# Mutating a minibinder against a bacterial DUF4326 domain-containing protein

The target, a bacterial DUF4326 domain-containing protein: MTAPRRVQRTRKAGQPGIPDGARYVGRPTRWGNPFRISHDRRGPVVHCPDGSELFGFADDANARDWAVAEFRVWIREPEQADLLAAARRALAGRDLACWCAVPAEGEPDHCHAAVLLQISNSPAEASS

The starting minibinder, 89 residues long: SMQDLYEEVLNVIDQSYDELGKKGNEKKENVIKLVTEKLAEKVPGLDEKKAYKYVKDHALGYETDEDFEETMMLYFGKFIEKHEEKQAQ

The site lay on target loops, where Arg9, Arg11, Arg23, Arg27 and Arg30 presented positive charge among the nonpolar surfaces of Pro16, Ile18, Tyr24, Pro28 and Trp99. The binder faced it with helices 1 and 4. Every structure and binding effect described here was computed rather than measured. Each trial was compared with the working design, the best one up to that point.

## Helix 1 and a binder loop

The first trial, Asn25Lys, changed a binder loop residue with no lasting target contact. The variant outperformed the starting sequence in silico and became the working design. Lys25 made no lasting contact either. Elsewhere, binder Gln3 traded its hydrogen bond to the target's Arg30 backbone for one to Tyr24, and binder Asp4 paired with target Arg23. These distant shifts did not clearly explain the gain.

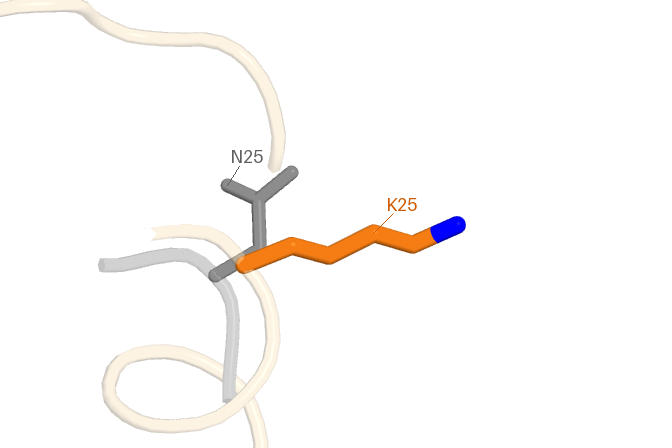
Asn25Lys, with the old side chain gray and the new one orange; target residues, blue in these close-ups, were too distant to draw. These views use one predicted model apiece and draw its polar contacts as dashes; the text counts only contacts that most of the models share.

Leu10Tyr replaced a leucine nestled against target Arg9, Ile18 and Tyr24. It underperformed badly in silico and was discarded. No reliable binding pose emerged, perhaps because a rigid, hydroxyl-bearing ring could not fit where leucine had.

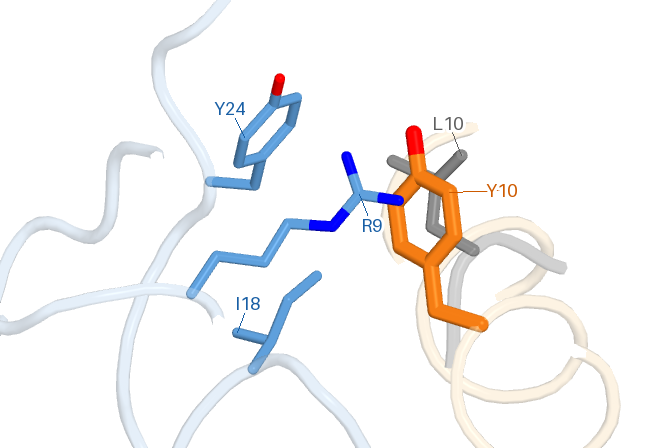
Leu10Tyr overlaid on the earlier pose, with target Arg9, Ile18 and Tyr24.

Next came Asp4Ser/Glu7Met/Asn11Gly/Ile13Met. Binder Asp4 and Glu7 had formed salt bridges with target Arg23, and Glu7 had also touched target Ile18 and hydrogen-bonded to the Tyr24 backbone. Binder Asn11 had bonded to the target backbone at Gly17 and Ile18, while Ile13 only grazed target Arg11. The combination fell far short in silico and was dropped, with no dependable pose. Lost charge pairs, lost hydrogen bonds or a helix loosened by glycine could each have contributed.

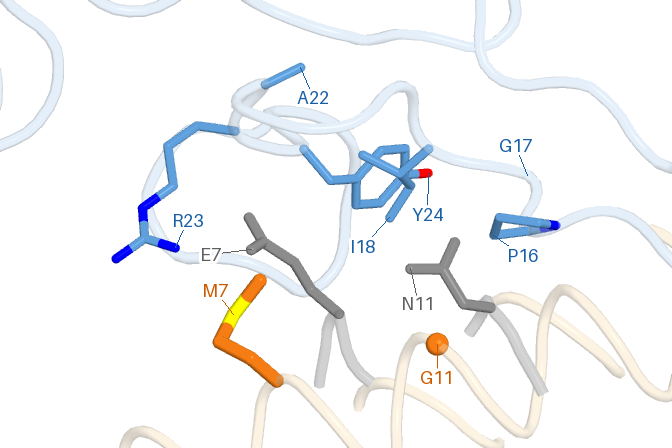
Glu7Met and Asn11Gly overlaid on the earlier pose, near target Pro16, Gly17, Ile18, Arg23 and Tyr24.

Glu7Ala removed just the glutamate that had reached target Ile18, Arg23 and Tyr24. It too underperformed heavily in silico and was rejected. The complex could not be modelled with confidence, suggesting that Glu7 anchored helix 1 through a charge and reach that neither alanine nor methionine could fully replace.

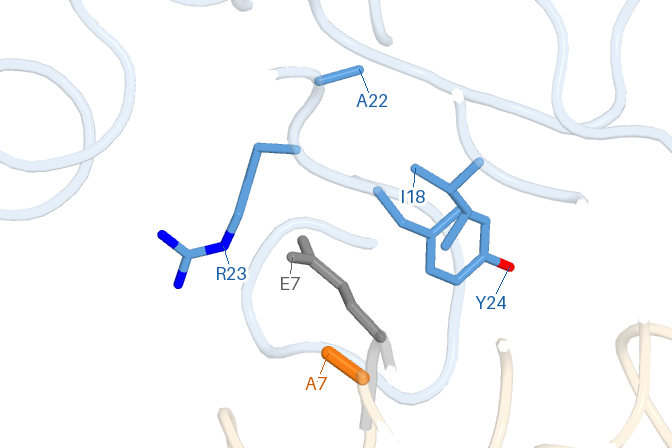
Glu7Ala beside target Ile18, Ala22, Arg23 and Tyr24.

## The two helices and the target's arginines

Gln3Asp/Glu69Asp altered both helices. Binder Gln3 had touched target Arg23 and the Tyr24 backbone, and Glu69 had formed salt bridges with target Arg9 and Arg11. The pair outperformed the working design in silico and was carried forward. Asp3 now made a salt bridge with target Arg30 and a hydrogen bond to its backbone. Asp69 kept its arginine partners and also rested against target Trp99. The added charge pair and a closer seating of helix 4 were both plausible causes, which this trial could not separate.

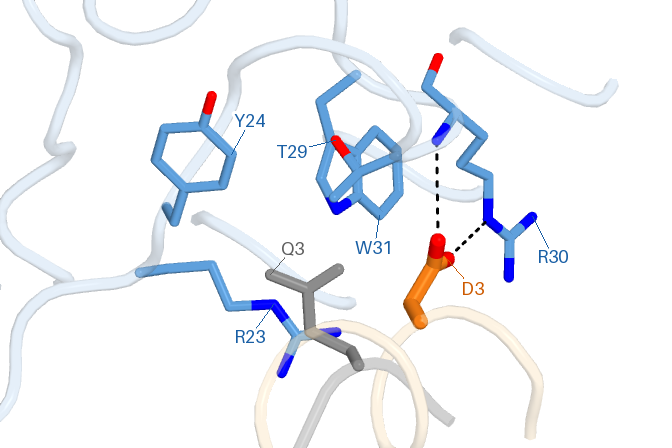
Gln3Asp with target Arg23, Tyr24, Thr29, Arg30 and Trp31.

Asp14Asn/Glu66Met neutralized two binder acids: Asp14 had paired with target Arg9 and Arg11, and Glu66 had leaned on target Trp99. The variant did much worse in silico and was set aside. Asn14 merely brushed target Arg9 and Pro16, and Met66 found no stable partner. Losing negative charge opposite such a basic surface was the likely cost.

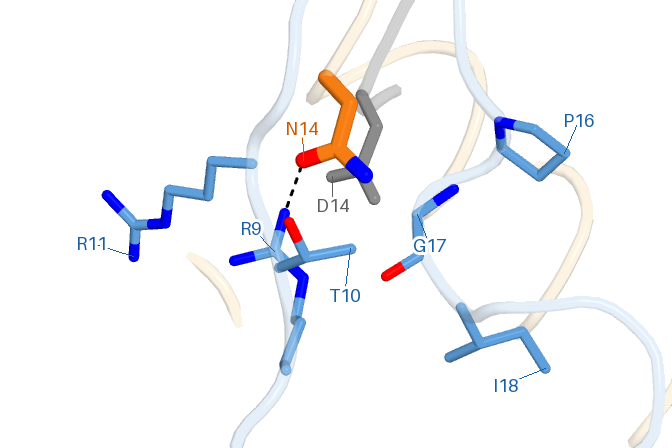
Asp14Asn near target Arg9, Arg11, Pro16, Gly17 and Ile18.

Asp18Met changed a helix 1 residue that had no persistent contact in the working design. It performed about equally in silico and was not adopted. Met18 lay along target Gly14, Gln15 and Pro16, but binder Asp14 lost its salt bridge with target Arg9, possibly offsetting any benefit.

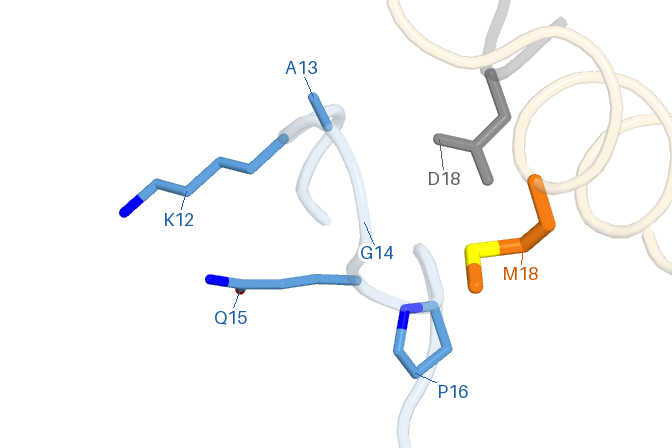
Asp18Met alongside the target loop from Lys12 to Pro16.

In helix 4, Met73Phe/Leu74Val replaced two residues that covered target Pro28, with Met73 also reaching target Tyr24. The result was severe underperformance in silico, and neither mutation was kept. No trustworthy pose was found. Phenylalanine may have been too rigid here, or the short, branched valine may have lost contact and weakened the helix.

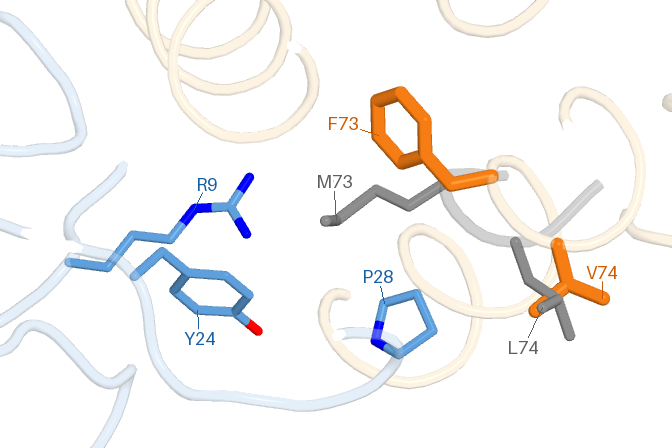
Met73Phe/Leu74Val overlaid on the earlier pose, with target Arg9, Tyr24 and Pro28.

## The edges of the interface and the Pro28 patch

Gln15Lys/Asp18Leu involved two binder residues that made no consistent contact. In silico the variant roughly matched the working design, which stayed in place. Lys15 remained unengaged, and Leu18 touched the target's Gln15. A small nonpolar contact at this edge apparently added little.

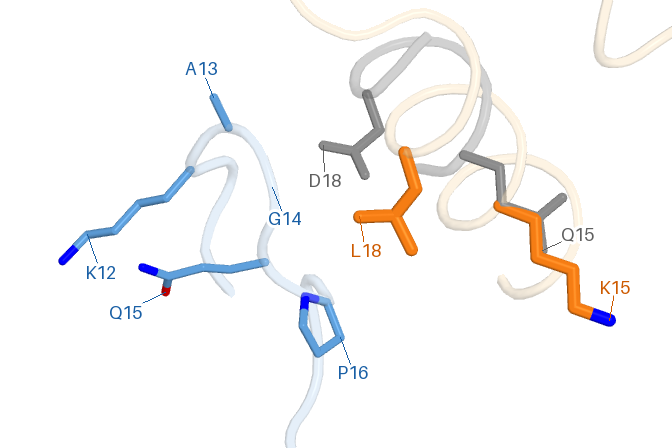
Gln15Lys/Asp18Leu opposite the target loop from Lys12 to Pro16.

Asp3Ala/Met73Ala trimmed the binder side chain paired with target Arg30 and the one spanning target Tyr24 and Pro28. It underperformed by a wide margin in silico and was abandoned. Ala3 still touched Arg30, without the salt bridge or hydrogen bond, and Ala73 reached only Pro28. Either loss could have mattered.

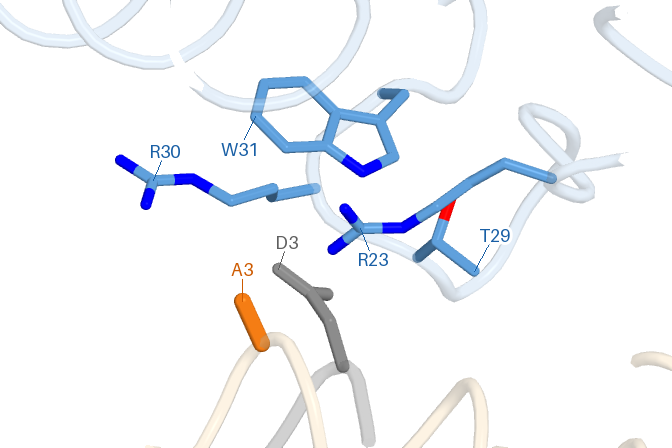
Asp3Ala near target Arg23, Thr29, Arg30 and Trp31.

Ser1Asn/Asp18Ile/Glu37Lys/Tyr75Ala changed positions in the binder's N-terminal loop and helices 1, 2 and 4, none in regular contact with the target. This set outperformed the working design in silico and took its place. Only the new Ile18 reached the target, at Gln15 and Pro16. Binder Asp14 lost its salt bridge with target Arg9 but gained a hydrogen bond to the Gly17 backbone, and binder Tyr17 gained one to target Arg11. Helix 1 may have settled more favorably, but no single mutation could be credited, especially as methionine and leucine at position 18 had brought no gain.

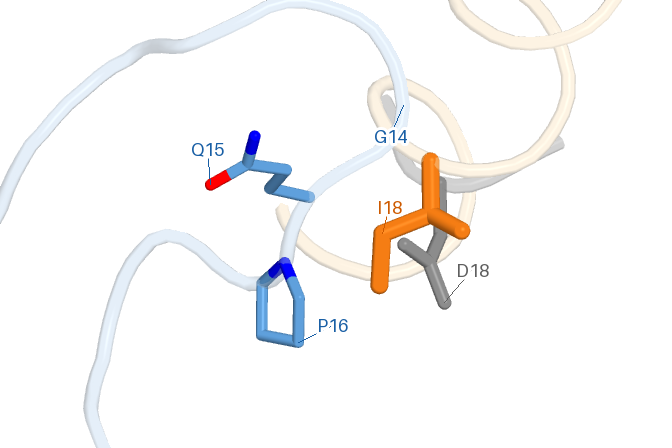
Asp18Ile, with the old binder overlaid on the new pose, beside target Gly14, Gln15 and Pro16.

Asp3Leu put a nonpolar side chain in place of the acid paired with target Arg30. It underperformed in silico, so Asp3 stayed. Leucine still lay against the arginine but formed no salt bridge, implying that the charge contributed more than contact alone.

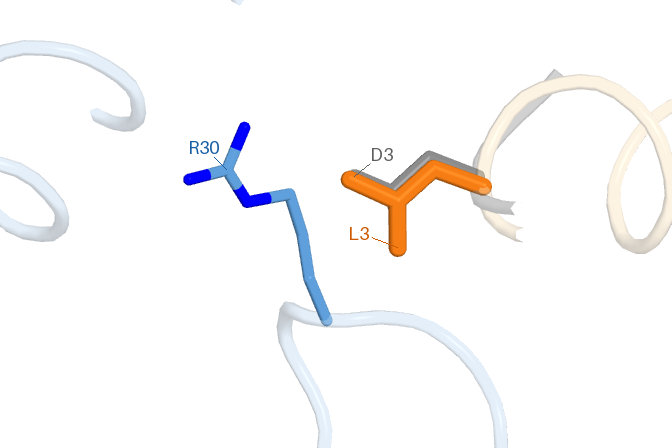
Asp3Leu next to target Arg30.

Met73Arg exchanged the methionine resting on target Pro28 for a charged residue. The variant lagged far behind in silico and was rejected, without a credible pose. Arginine probably suited neither the nonpolar proline surface nor the target's surrounding positive charges.

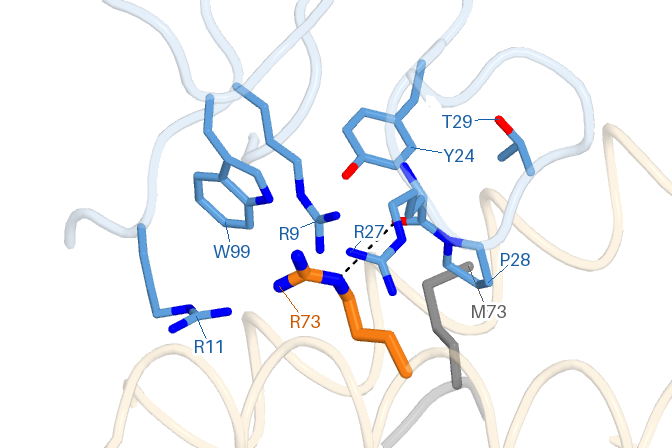
Met73Arg among target Arg9, Arg11, Tyr24, Arg27, Pro28 and Trp99.

## Acidic side chains near target Arg9 and Arg11

Asp65Ser changed a helix 4 residue lying against target Arg11 and Trp99. Underperformance in silico ruled it out. Serine touched the same residues, although binder Tyr17 lost its hydrogen bond to Arg11. The aspartate's charge may have helped attract the target even without a steady salt bridge.

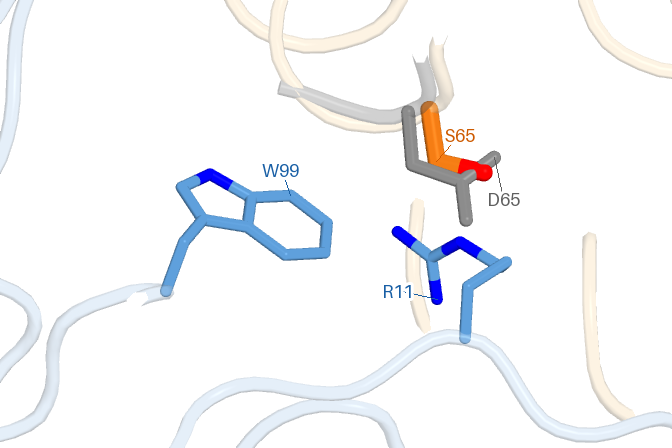
Asp65Ser with target Arg11 and Trp99.

Asp14Asn was then tried alone, on an aspartate that by now hydrogen-bonded to the target's Gly17 backbone. It underperformed sharply in silico and was not retained. Asn14 only skimmed target Arg9, Arg11, Pro16 and Ile18, and binder Tyr17 lost its bond to Arg11. Since the two side chains are similar in size, the carboxylate itself seemed important, consistent with Asp14Asn/Glu66Met.

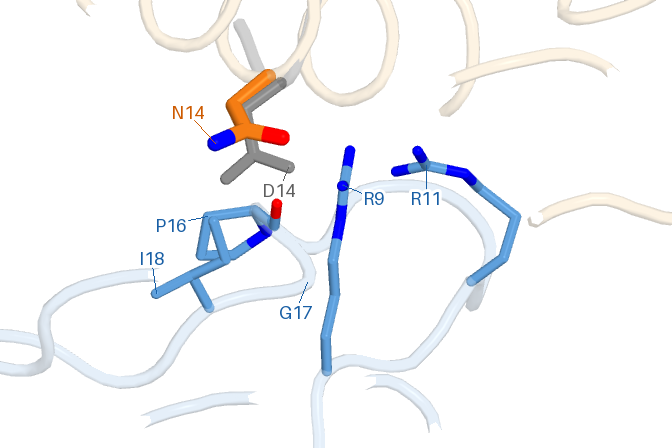
Asp14Asn among target Arg9, Arg11, Pro16, Gly17 and Ile18.

Asp69Glu restored the longer acid where binder Asp69 had paired with target Arg9 and Arg11 and touched Trp99. The reversion fared far worse in silico and was discarded. The pose shifted, leaving Glu69 paired only with Arg11, and binder Asp14 and Tyr17 lost their hydrogen bonds. With charge unchanged, the extra methylene probably disturbed the fit, suggesting that Glu69Asp had contributed to the earlier gain.

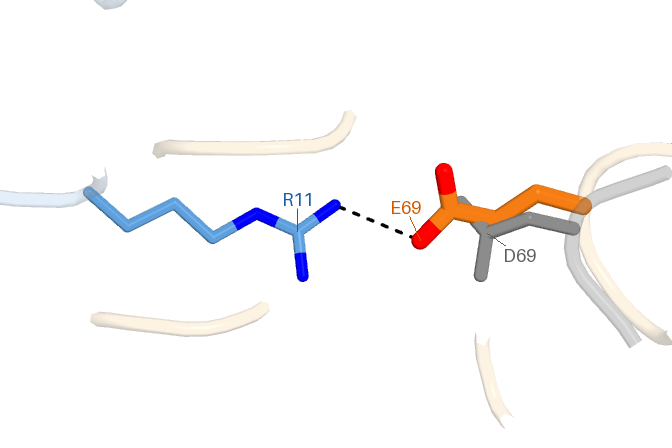
Asp69Glu, with the old binder overlaid on the new pose, beside target Arg11.

## The interface as a whole

The best design carried Ser1Asn/Gln3Asp/Asp18Ile/Asn25Lys/Glu37Lys/Glu69Asp/Tyr75Ala. It far outperformed the starting binder in silico, and its interface was predicted with confidence.

Its sequence: NMDDLYEEVLNVIDQSYIELGKKGKEKKENVIKLVTKKLAEKVPGLDEKKAYKYVKDHALGYETDEDFDETMMLAFGKFIEKHEEKQAQ

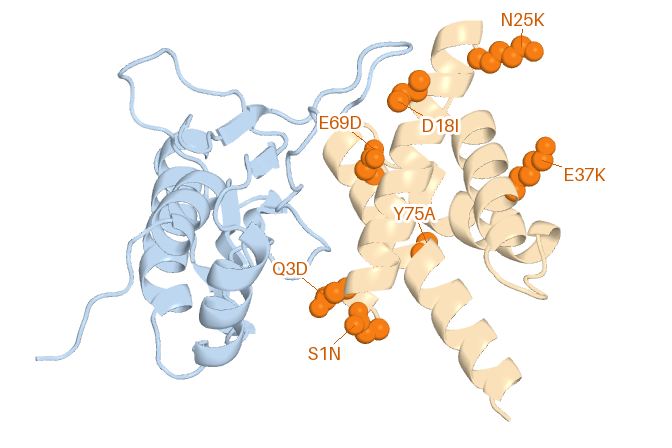
The final complex, with the target pale blue, the binder pale orange and side chains that differ from the start as orange spheres.

The predictions favored acidic binder side chains placed precisely against the target's arginines: Asp3 at Arg30, Glu7 at Arg23, and the short Asp69 at Arg9 and Arg11. They also favored keeping binder Asp14 by the target's Gly17 backbone and Asp65 by its Arg11 and Trp99. Binder Glu70 paired with target Arg27, and binder Tyr6 and Tyr17 met target Pro28 and Arg11 respectively, but these three were never mutated.

Between the charges, the predictions favored medium-sized nonpolar side chains: binder Leu10 on target Ile18 and Tyr24, and Met73 on target Pro28, where Leu74 also sat but was never tested alone. Binder position 18 tolerated several nonpolar residues. The changes to avoid, by these predictions, were neutralizing the acids at binder positions 3, 7, 14 or 65, lengthening the acid at 69, placing a bulky ring at 10, or introducing positive charge at 73.